Designing a minibinder against a Bacillus PadR family regulator

The target is a PadR family transcriptional regulator from Bacillus.

Target sequence: MKKFKSGRHTAAFILLFLAESPNYGGQLLKMCEERLYANTIDSAILYRTLNKLEKEGAISSYWETVEEGQPRKWYKLNALGRAQLSEFYDDIVKRQRNFDLFLIHYKQLMEDEQ

Starting binder sequence: MTPEEFEEFKRQFDAFLDFIEANAGESPEDFVERFRAFQRAGGRLSLEAYADALGDERLLRLARQ

Folding the sequences together gives this model.
Amino acid sequence: MKKFKSGRHTAAFILLFLAESPNYGGQLLKMCEERLYANTIDSAILYRTLNKLEKEGAISSYWETVEEGQPRKWYKLNALGRAQLSEFYDDIVKRQRNFDLFLIHYKQLMEDEQ
Amino acid sequence: MTPEEFEEFKRQFDAFLDFIEANAGESPEDFVERFRAFQRAGGRLSLEAYADALGDERLLRLARQ
């Protein structure tokens, strides 16, 4: 079976987190781990998505030296990225209706088993 | 790091990102193996330097194993 990564919304959450503030990859990964229920975003998925978003113009990166001149790569959200985030929001609202339907019907079934 | 070294570092960093873009849906173990494949193909970036640049402590631990 072709495996599907849960990465269809990876870009949405990355854009959402960058809308809060510019950030670097390691912190974005920590935010995914700490904030997302059942998180499947790992280093490979995150950095590939960041690279794609930058090449598309949704985000920009810049380099900052930290401690004794070690470079660190930061990302920030661009106007195109804000537009893409809005499109993700609209899509997620539409999908939420189906999730609500599933949850209601499943809970009804479980009540019948009590 | 000299300006010339920094420009080469950035080129190597971007080269690796382009290298992994062709490979979707990987686990952390697959990530390290692809980094090794990049190095075998002539890449000169260490996994530790890459992880340091990103501030990624999980990847740093993997690089040091």
């Amino acid at each position: 079976m072709k495996k599907f990564k849960s990465g269809r919304h990876t870009a949405a959450f990355i854009l959402l987190f960058l809308a809060e503030s510019p950030n670097y990859g390691g912190q974005l990964l920590k935010m995914c781990e700490e904030r997302l229920y059942a998180n499947t975003i790992d280093s490979a998925i995150l950095y590939r998505t960041l690279n794609k978003l930058e090449k598309e113009g949704a985000i920009s990166s810049y380099w900052e030296t930290v401690e004794e001149g070690q470079p660190r790569k930061w990302y920030k959200l661009n106007a195109l990225g804000r537009a893409q985030l809005s499109e993700f929001y609209d899509d997620i609202v539409k999908r939420q209706r189906n999730f609500d339907l599933f949850l209601i019907h499943y809970k009804q079934l479980m009540e019948d088993e009590q | 790091m000299t300006p010339e070294e920094f420009e080469e570092f950035k080129r190597q960093f971007d080269a690796f990102l382009d290298f992994i873009e062709a490979n979707a849906g990987e686990s952390p173990e697959d990530f390290v193996e692809r980094f090794r494949a990049f190095q075998r193909a002539g890449g000169r970036l260490s996994l530790e330097a890459y992880a340091d640049a990103l501030g990624d402590e999980r990847l740093l631990r993997l690089a040091r194993q």

Nothing here has been measured: every structure and every outcome is a prediction.

1. Compare the variant carrying A53D and D56Y with the starting binder: which is predicted to bind more tightly? The starting binder, which remains the parent sequence for the next step. Its Ala53, in helix 3, rests against target Trp63 and forms a backbone hydrogen bond with target Lys73. Its loop residue Asp56 hydrogen-bonds to target Ser43 and Tyr47. The variant cannot be placed reliably on the target. A charge beside the tryptophan could be responsible, as could a bulky ring replacing the aspartate, but the effects cannot be separated.

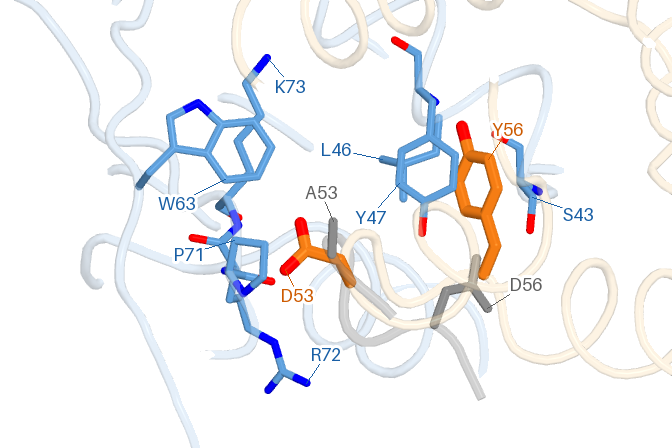
A53D and D56Y overlaid on the parent's pose near target Ser43, Tyr47, Trp63 and Lys73, with old side chains gray, new ones orange and target residues blue. These views use one predicted model apiece and draw its polar contacts as dashes; the text goes by what most predictions agree on, which may be fewer bonds.

2. Up, down or flat: where does predicted binding go after L54E? Up. Binder Leu54, in helix 3, lies against target Tyr47 and shares a backbone hydrogen bond with target Gly26. Glu54 keeps both interactions, adds a backbone bond to target Gly25, and touches and hydrogen-bonds to target Tyr75. Glutamate probably suits this spot because its carbon stem can still pack while its tip accepts hydrogen bonds. Elsewhere, binder Tyr50 meets target Tyr47, and binder Asp14 loses its salt bridge to target Lys73. L54E is carried forward.

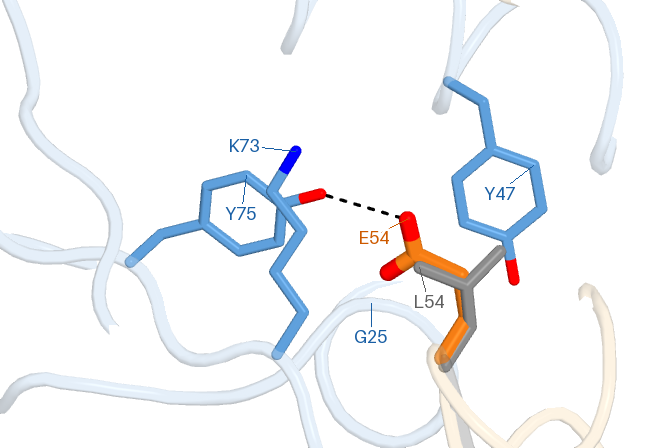
L54E with target Gly25, Tyr47, Lys73 and Tyr75.

3. Is the F6Y variant predicted to be a stronger binder than the parent sequence, or a weaker one? A much weaker one. Binder Phe6, in helix 1, contacts target Trp63 and Pro71, whereas Tyr6 reaches only the proline. The binder shifts, its Leu17 leaves target Asn51, and its Asp18 loses a salt bridge to target Lys55. Tyrosine adds just a hydroxyl, so this nonpolar patch seems to have little tolerance for a polar group. Phe6 stays.

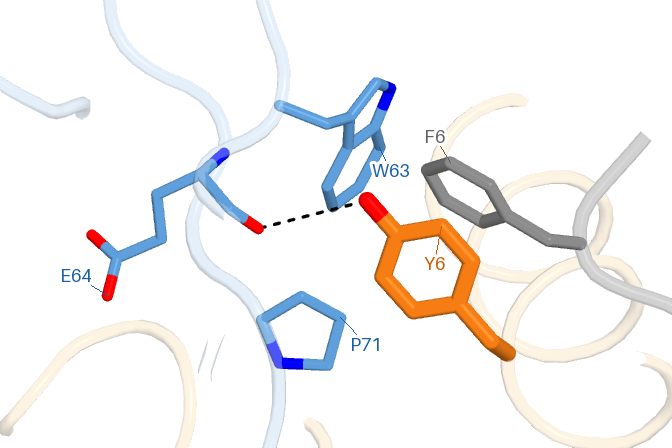
F6Y with target Trp63, Glu64 and Pro71.

4. Do Y50M and E54Q together compromise binding relative to the parent sequence? Yes, predicted binding weakens. In binder helix 3, Met50 touches target Tyr47 as Tyr50 did. Binder Gln54 retains hydrogen bonds to target Gly26 and Tyr75, but loses the bond to target Gly25 and the close packing with Tyr75. A neutral amide may fit less well than a carboxylate, or flexible methionine may be a poor substitute for a ring. Neither edit is tested alone, and neither is kept.

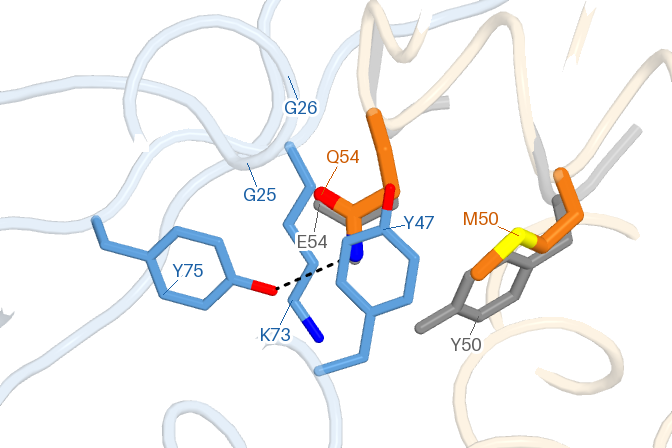
Y50M and E54Q with target Gly25, Gly26, Tyr47 and Tyr75.

5. True or false: G55A would boost the binder's affinity for the target? False; predicted affinity goes down. Binder Gly55, in the loop after helix 3, only grazes target Tyr24, Gly26 and Arg72. Ala55 makes firmer contact with Tyr24, but the binder moves, separating its Phe6 from target Trp63, its Leu17 from target Asn51 and its Asp18 from target Lys55. Even a methyl group may crowd this spot, or the loop may need backbone angles that favor glycine. The edit is dropped.

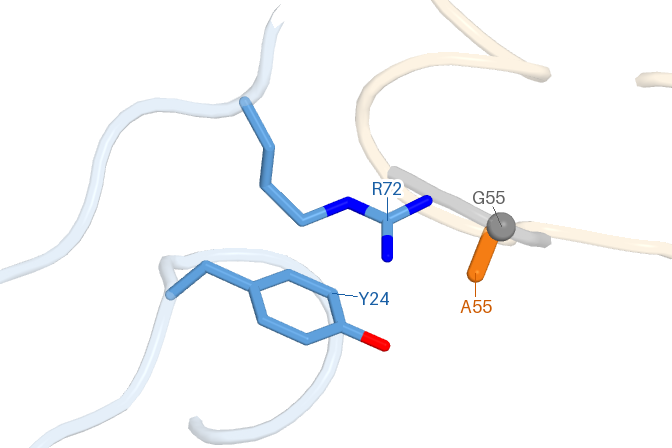
G55A near target Tyr24 and Arg72, with the old binder overlaid on the new pose.

6. How would you characterise the impact of G55Y on the bound state? The modelled bound state is greatly destabilised. Where binder Gly55 skims the target surface, tyrosine introduces a large ring, and no dependable arrangement of the complex emerges. There are thus no new contacts to interpret, but the results for alanine and tyrosine together suggest little room for a side chain. The parent sequence keeps its glycine.

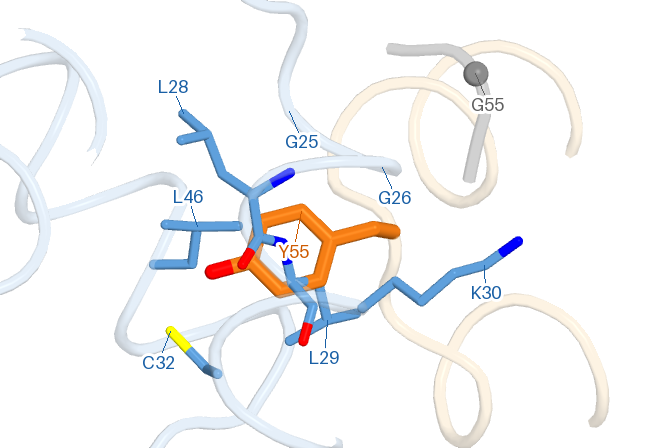
G55Y overlaid on the parent's pose near target Gly25, Gly26, Leu29 and Lys30.

7. Set the P28V variant beside the parent sequence: which is expected to hold the target more tightly? The variant, by a wide margin. Binder Pro28, in helix 2, has no lasting contact with the target, while Val28 settles against target Asp42. Nearby, binder Gly25 gains a backbone hydrogen bond to target Arg48. Valine offers a branched surface and removes proline's constraint on the backbone, which may help the preceding loop approach the target. P28V joins L54E in the parent sequence.

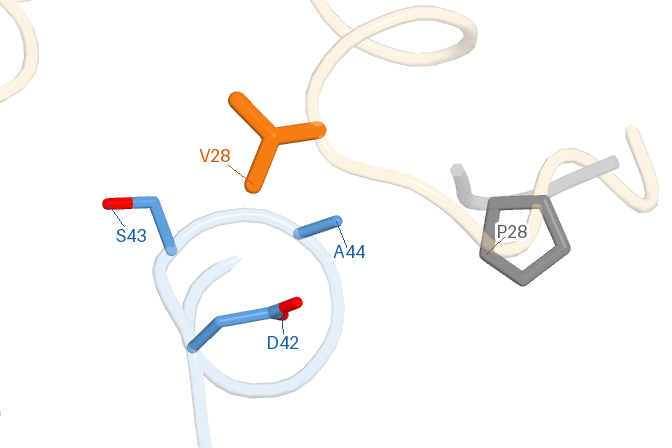
P28V near target Asp42, Ser43 and Ala44, with the old binder overlaid on the new pose.

8. Does predicted binding rise, fall or stay level after I20K and E54D? It falls steeply. Binder Ile20, in helix 1, only brushes target Asn51, while binder Glu54 hydrogen-bonds to target Gly25, Gly26 and Tyr75. The variant's position is too uncertain to read contacts from. Aspartate keeps the charge but is a carbon shorter and may fall short of its partners, while lysine puts a charge where a hydrophobic group was. Either edit could be responsible, and both are discarded.

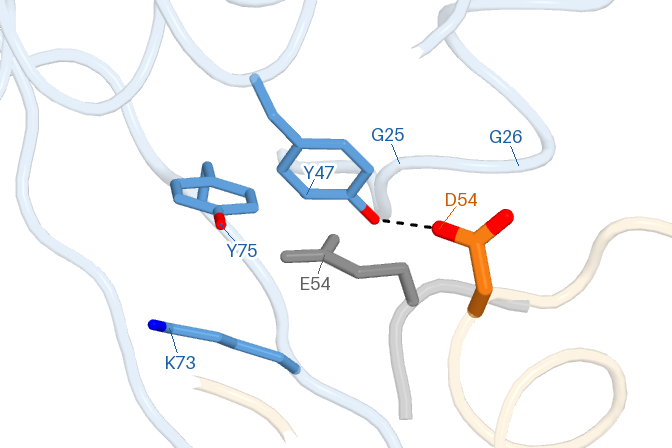
E54D with target Gly25, Gly26, Tyr47 and Tyr75.

9. Which better describes the F13Q variant: a stronger or a weaker binder than the parent sequence? A far weaker one, according to the prediction. Binder Phe13, in helix 1, lies against target Trp63 and Lys73. Gln13 still touches the tryptophan and now hydrogen-bonds to the lysine, but binder Asp52 loses its backbone hydrogen bond to target Arg72. The new polar interaction apparently cannot replace a broad aromatic face, and Phe13 is retained.

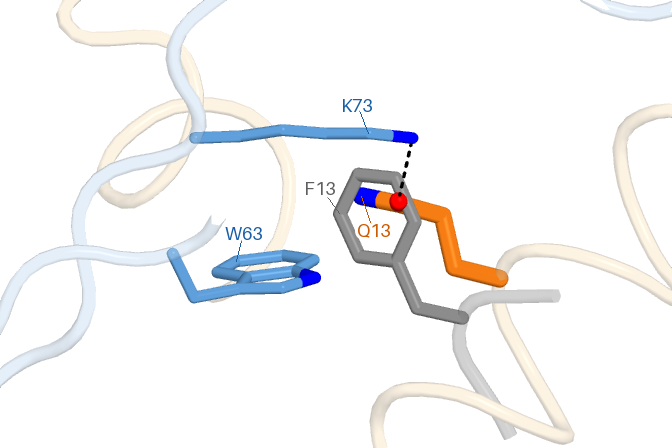
F13Q with target Trp63 and Lys73.

10. Does A24G compromise binding? Yes, it is predicted to. This binder loop position makes no persistent target contact as either alanine or glycine, so the contacts do not explain the result. One possibility is that glycine loosens the loop, making it more costly to hold in its bound shape. Ala24 stays in the parent sequence.

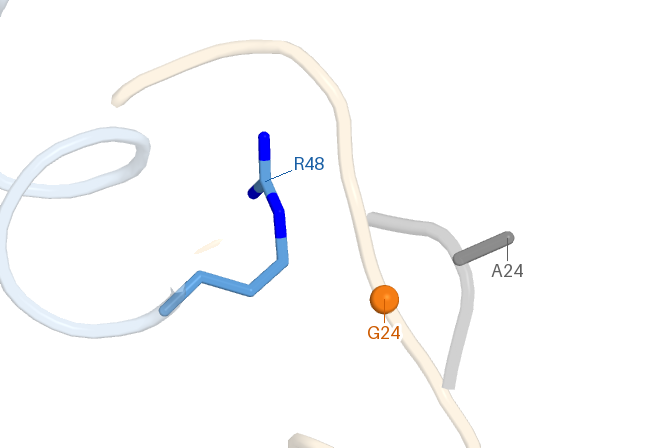
A24G with target Arg48.

11. True or false: K10Y would raise affinity? False; computed affinity drops. Binder Lys10, in helix 1, leans on target Trp63, and Tyr10 reaches both Trp63 and target Pro71. However, binder Phe6 loses contact with target Trp63 and Thr65. The new ring may compete with Phe6, a helical turn away, for the same surface, which is a reason to check an edit's neighbours as well as its own contacts. The edit is not kept.

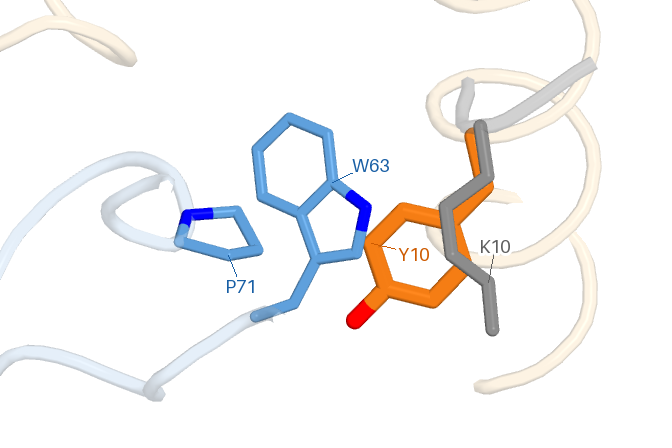
K10Y with target Trp63 and Pro71.

12. What does F13T do to the bound state? It is predicted to destabilise it severely. Binder Thr13 still touches target Trp63 but lacks phenylalanine's contact with target Lys73, and binder Asp52 parts from target Gln70 and Arg72. Threonine is probably too small to cover the surface the ring did, and its branching near the backbone is generally unfavorable in a helix. The parent sequence is unchanged.

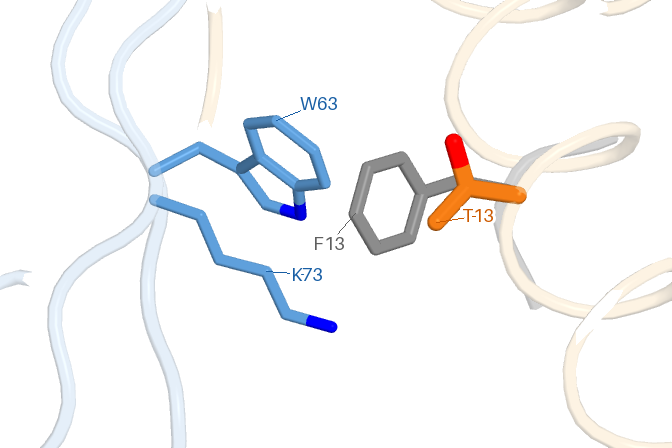
F13T with target Trp63 and Lys73.

13. Compare the variant carrying G25P and Y50F with the parent sequence: which has the tighter predicted binding? The variant. In the binder's loop, Gly25 offered a backbone hydrogen bond to target Arg48; Pro25 instead nestles against target Ala44 and Arg48. Binder Phe50 keeps the tyrosine's contact with target Tyr47. Binder Ile20 and Ala24 also close in on Arg48, and binder Leu59 meets target Ser43, although the salt bridge from binder Arg58 to target Glu33 disappears. Proline may stiffen the loop while adding nonpolar surface, but neither edit can be credited alone. Both are carried forward.

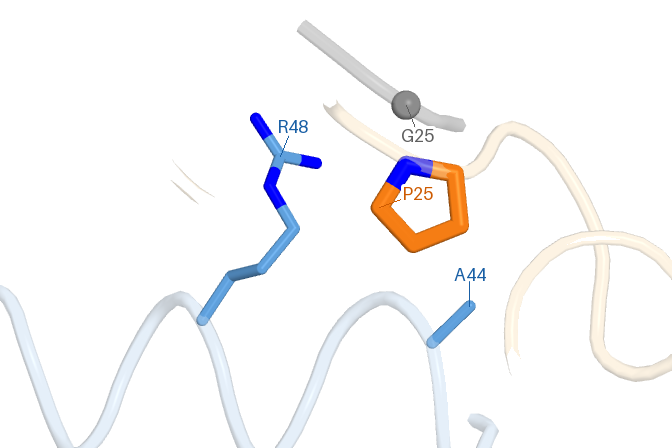
G25P with target Ala44 and Arg48.

14. Up, down or flat: what is expected of binding after E54I? Down. Binder Ile54 preserves the backbone bond to target Gly26 and the contact with target Tyr47, but gives up glutamate's hydrogen bonds to target Gly25 and Tyr75. Salt bridges from binder Asp14 and Glu21 to target Lys73 and Lys55, respectively, appear but evidently do not compensate. As with the original leucine, a purely hydrophobic side chain seems to leave this site's polar groups unused. Glu54 stays.

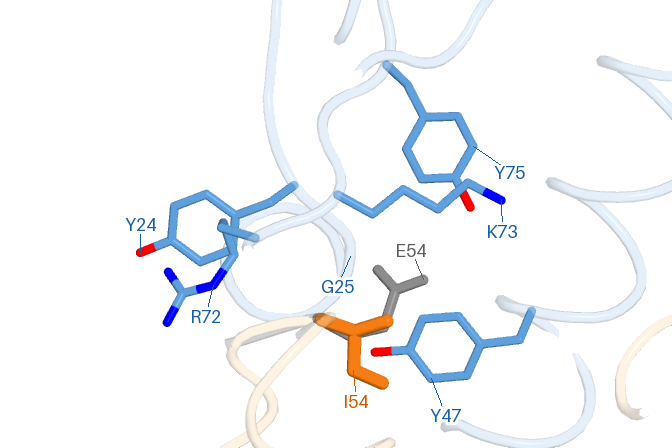
E54I with target Gly25, Tyr47, Lys73 and Tyr75.

15. Would you call the F13A variant a stronger or a weaker binder than the parent sequence? A weaker one, as modelled. Binder Ala13 still touches target Trp63 but no longer reaches target Lys73, and binder Asp52 again loses its backbone bond to target Arg72. The missing ring is the likely cause. The penalty is milder than with glutamine or threonine, perhaps because alanine is nonpolar and favors helices, though the parent sequence has also changed since those steps. The edit is dropped.

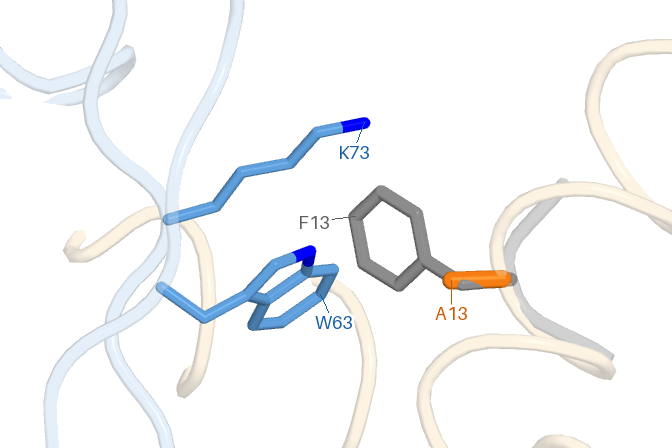
F13A with target Trp63 and Lys73.

16. Does F6D compromise binding relative to the parent sequence? Yes, and the predicted loss is large. Binder Phe6 covers target Trp63 and Pro71, whereas the Asp6 variant finds no trustworthy placement on the target. A short, charged side chain would presumably cover little of this nonpolar patch and be costly to remove from water. Phe6 is kept.

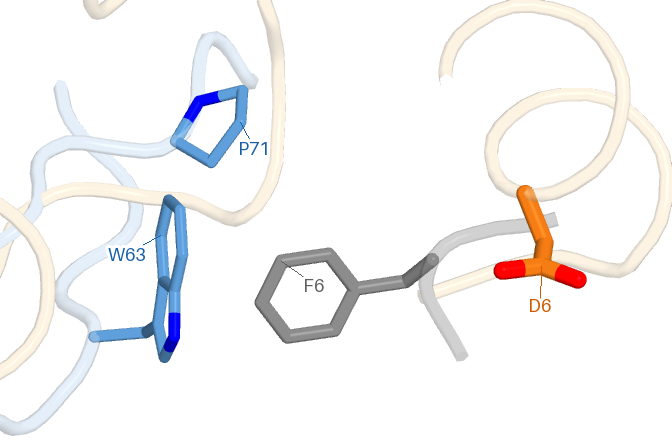
F6D overlaid on the parent's pose near target Trp63 and Pro71.

The best design is the one reached in step 13. It carries G25P, P28V, Y50F and L54E, and is predicted to bind far better than the starting binder.

Final binder sequence: MTPEEFEEFKRQFDAFLDFIEANAPESVEDFVERFRAFQRAGGRLSLEAFADAEGDERLLRLARQ

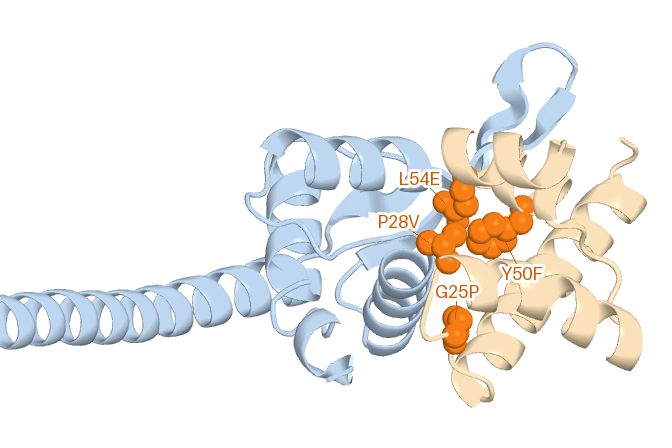
The final complex, with the target pale blue, the binder pale orange and the side chains changed from the start as orange spheres.

The predictions favor a binder that covers target Trp63 and Pro71 with nonpolar surface. Binder Phe6 and Phe9 contact both, while Lys10, Phe13 and Ala53 help enclose the tryptophan. Phenylalanine is preferred at binder positions 6 and 13 over every replacement tried. At position 54 the preference is for glutamate, which combines packing against target Tyr47 with hydrogen bonds to target Tyr75 and the backbone at Gly25 and Gly26.

Around target Asp42, Ala44 and Arg48, the predictions favor compact nonpolar residues: binder Val28, Ala24 and Pro25, the last tested only together with Phe50. Binder Asp56 hydrogen-bonds to target Ser43 and Tyr47, and binder Asp18, Glu26 and Glu57 pair with target Lys55, Lys2 and Lys30, respectively, though no step isolates their contributions.

The changes to avoid in the binder, on these predictions, are polar groups at position 6, loss of the ring at 13, tyrosine at 10, glycine at 24, a purely hydrophobic residue at 54, and even a small side chain in place of Gly55.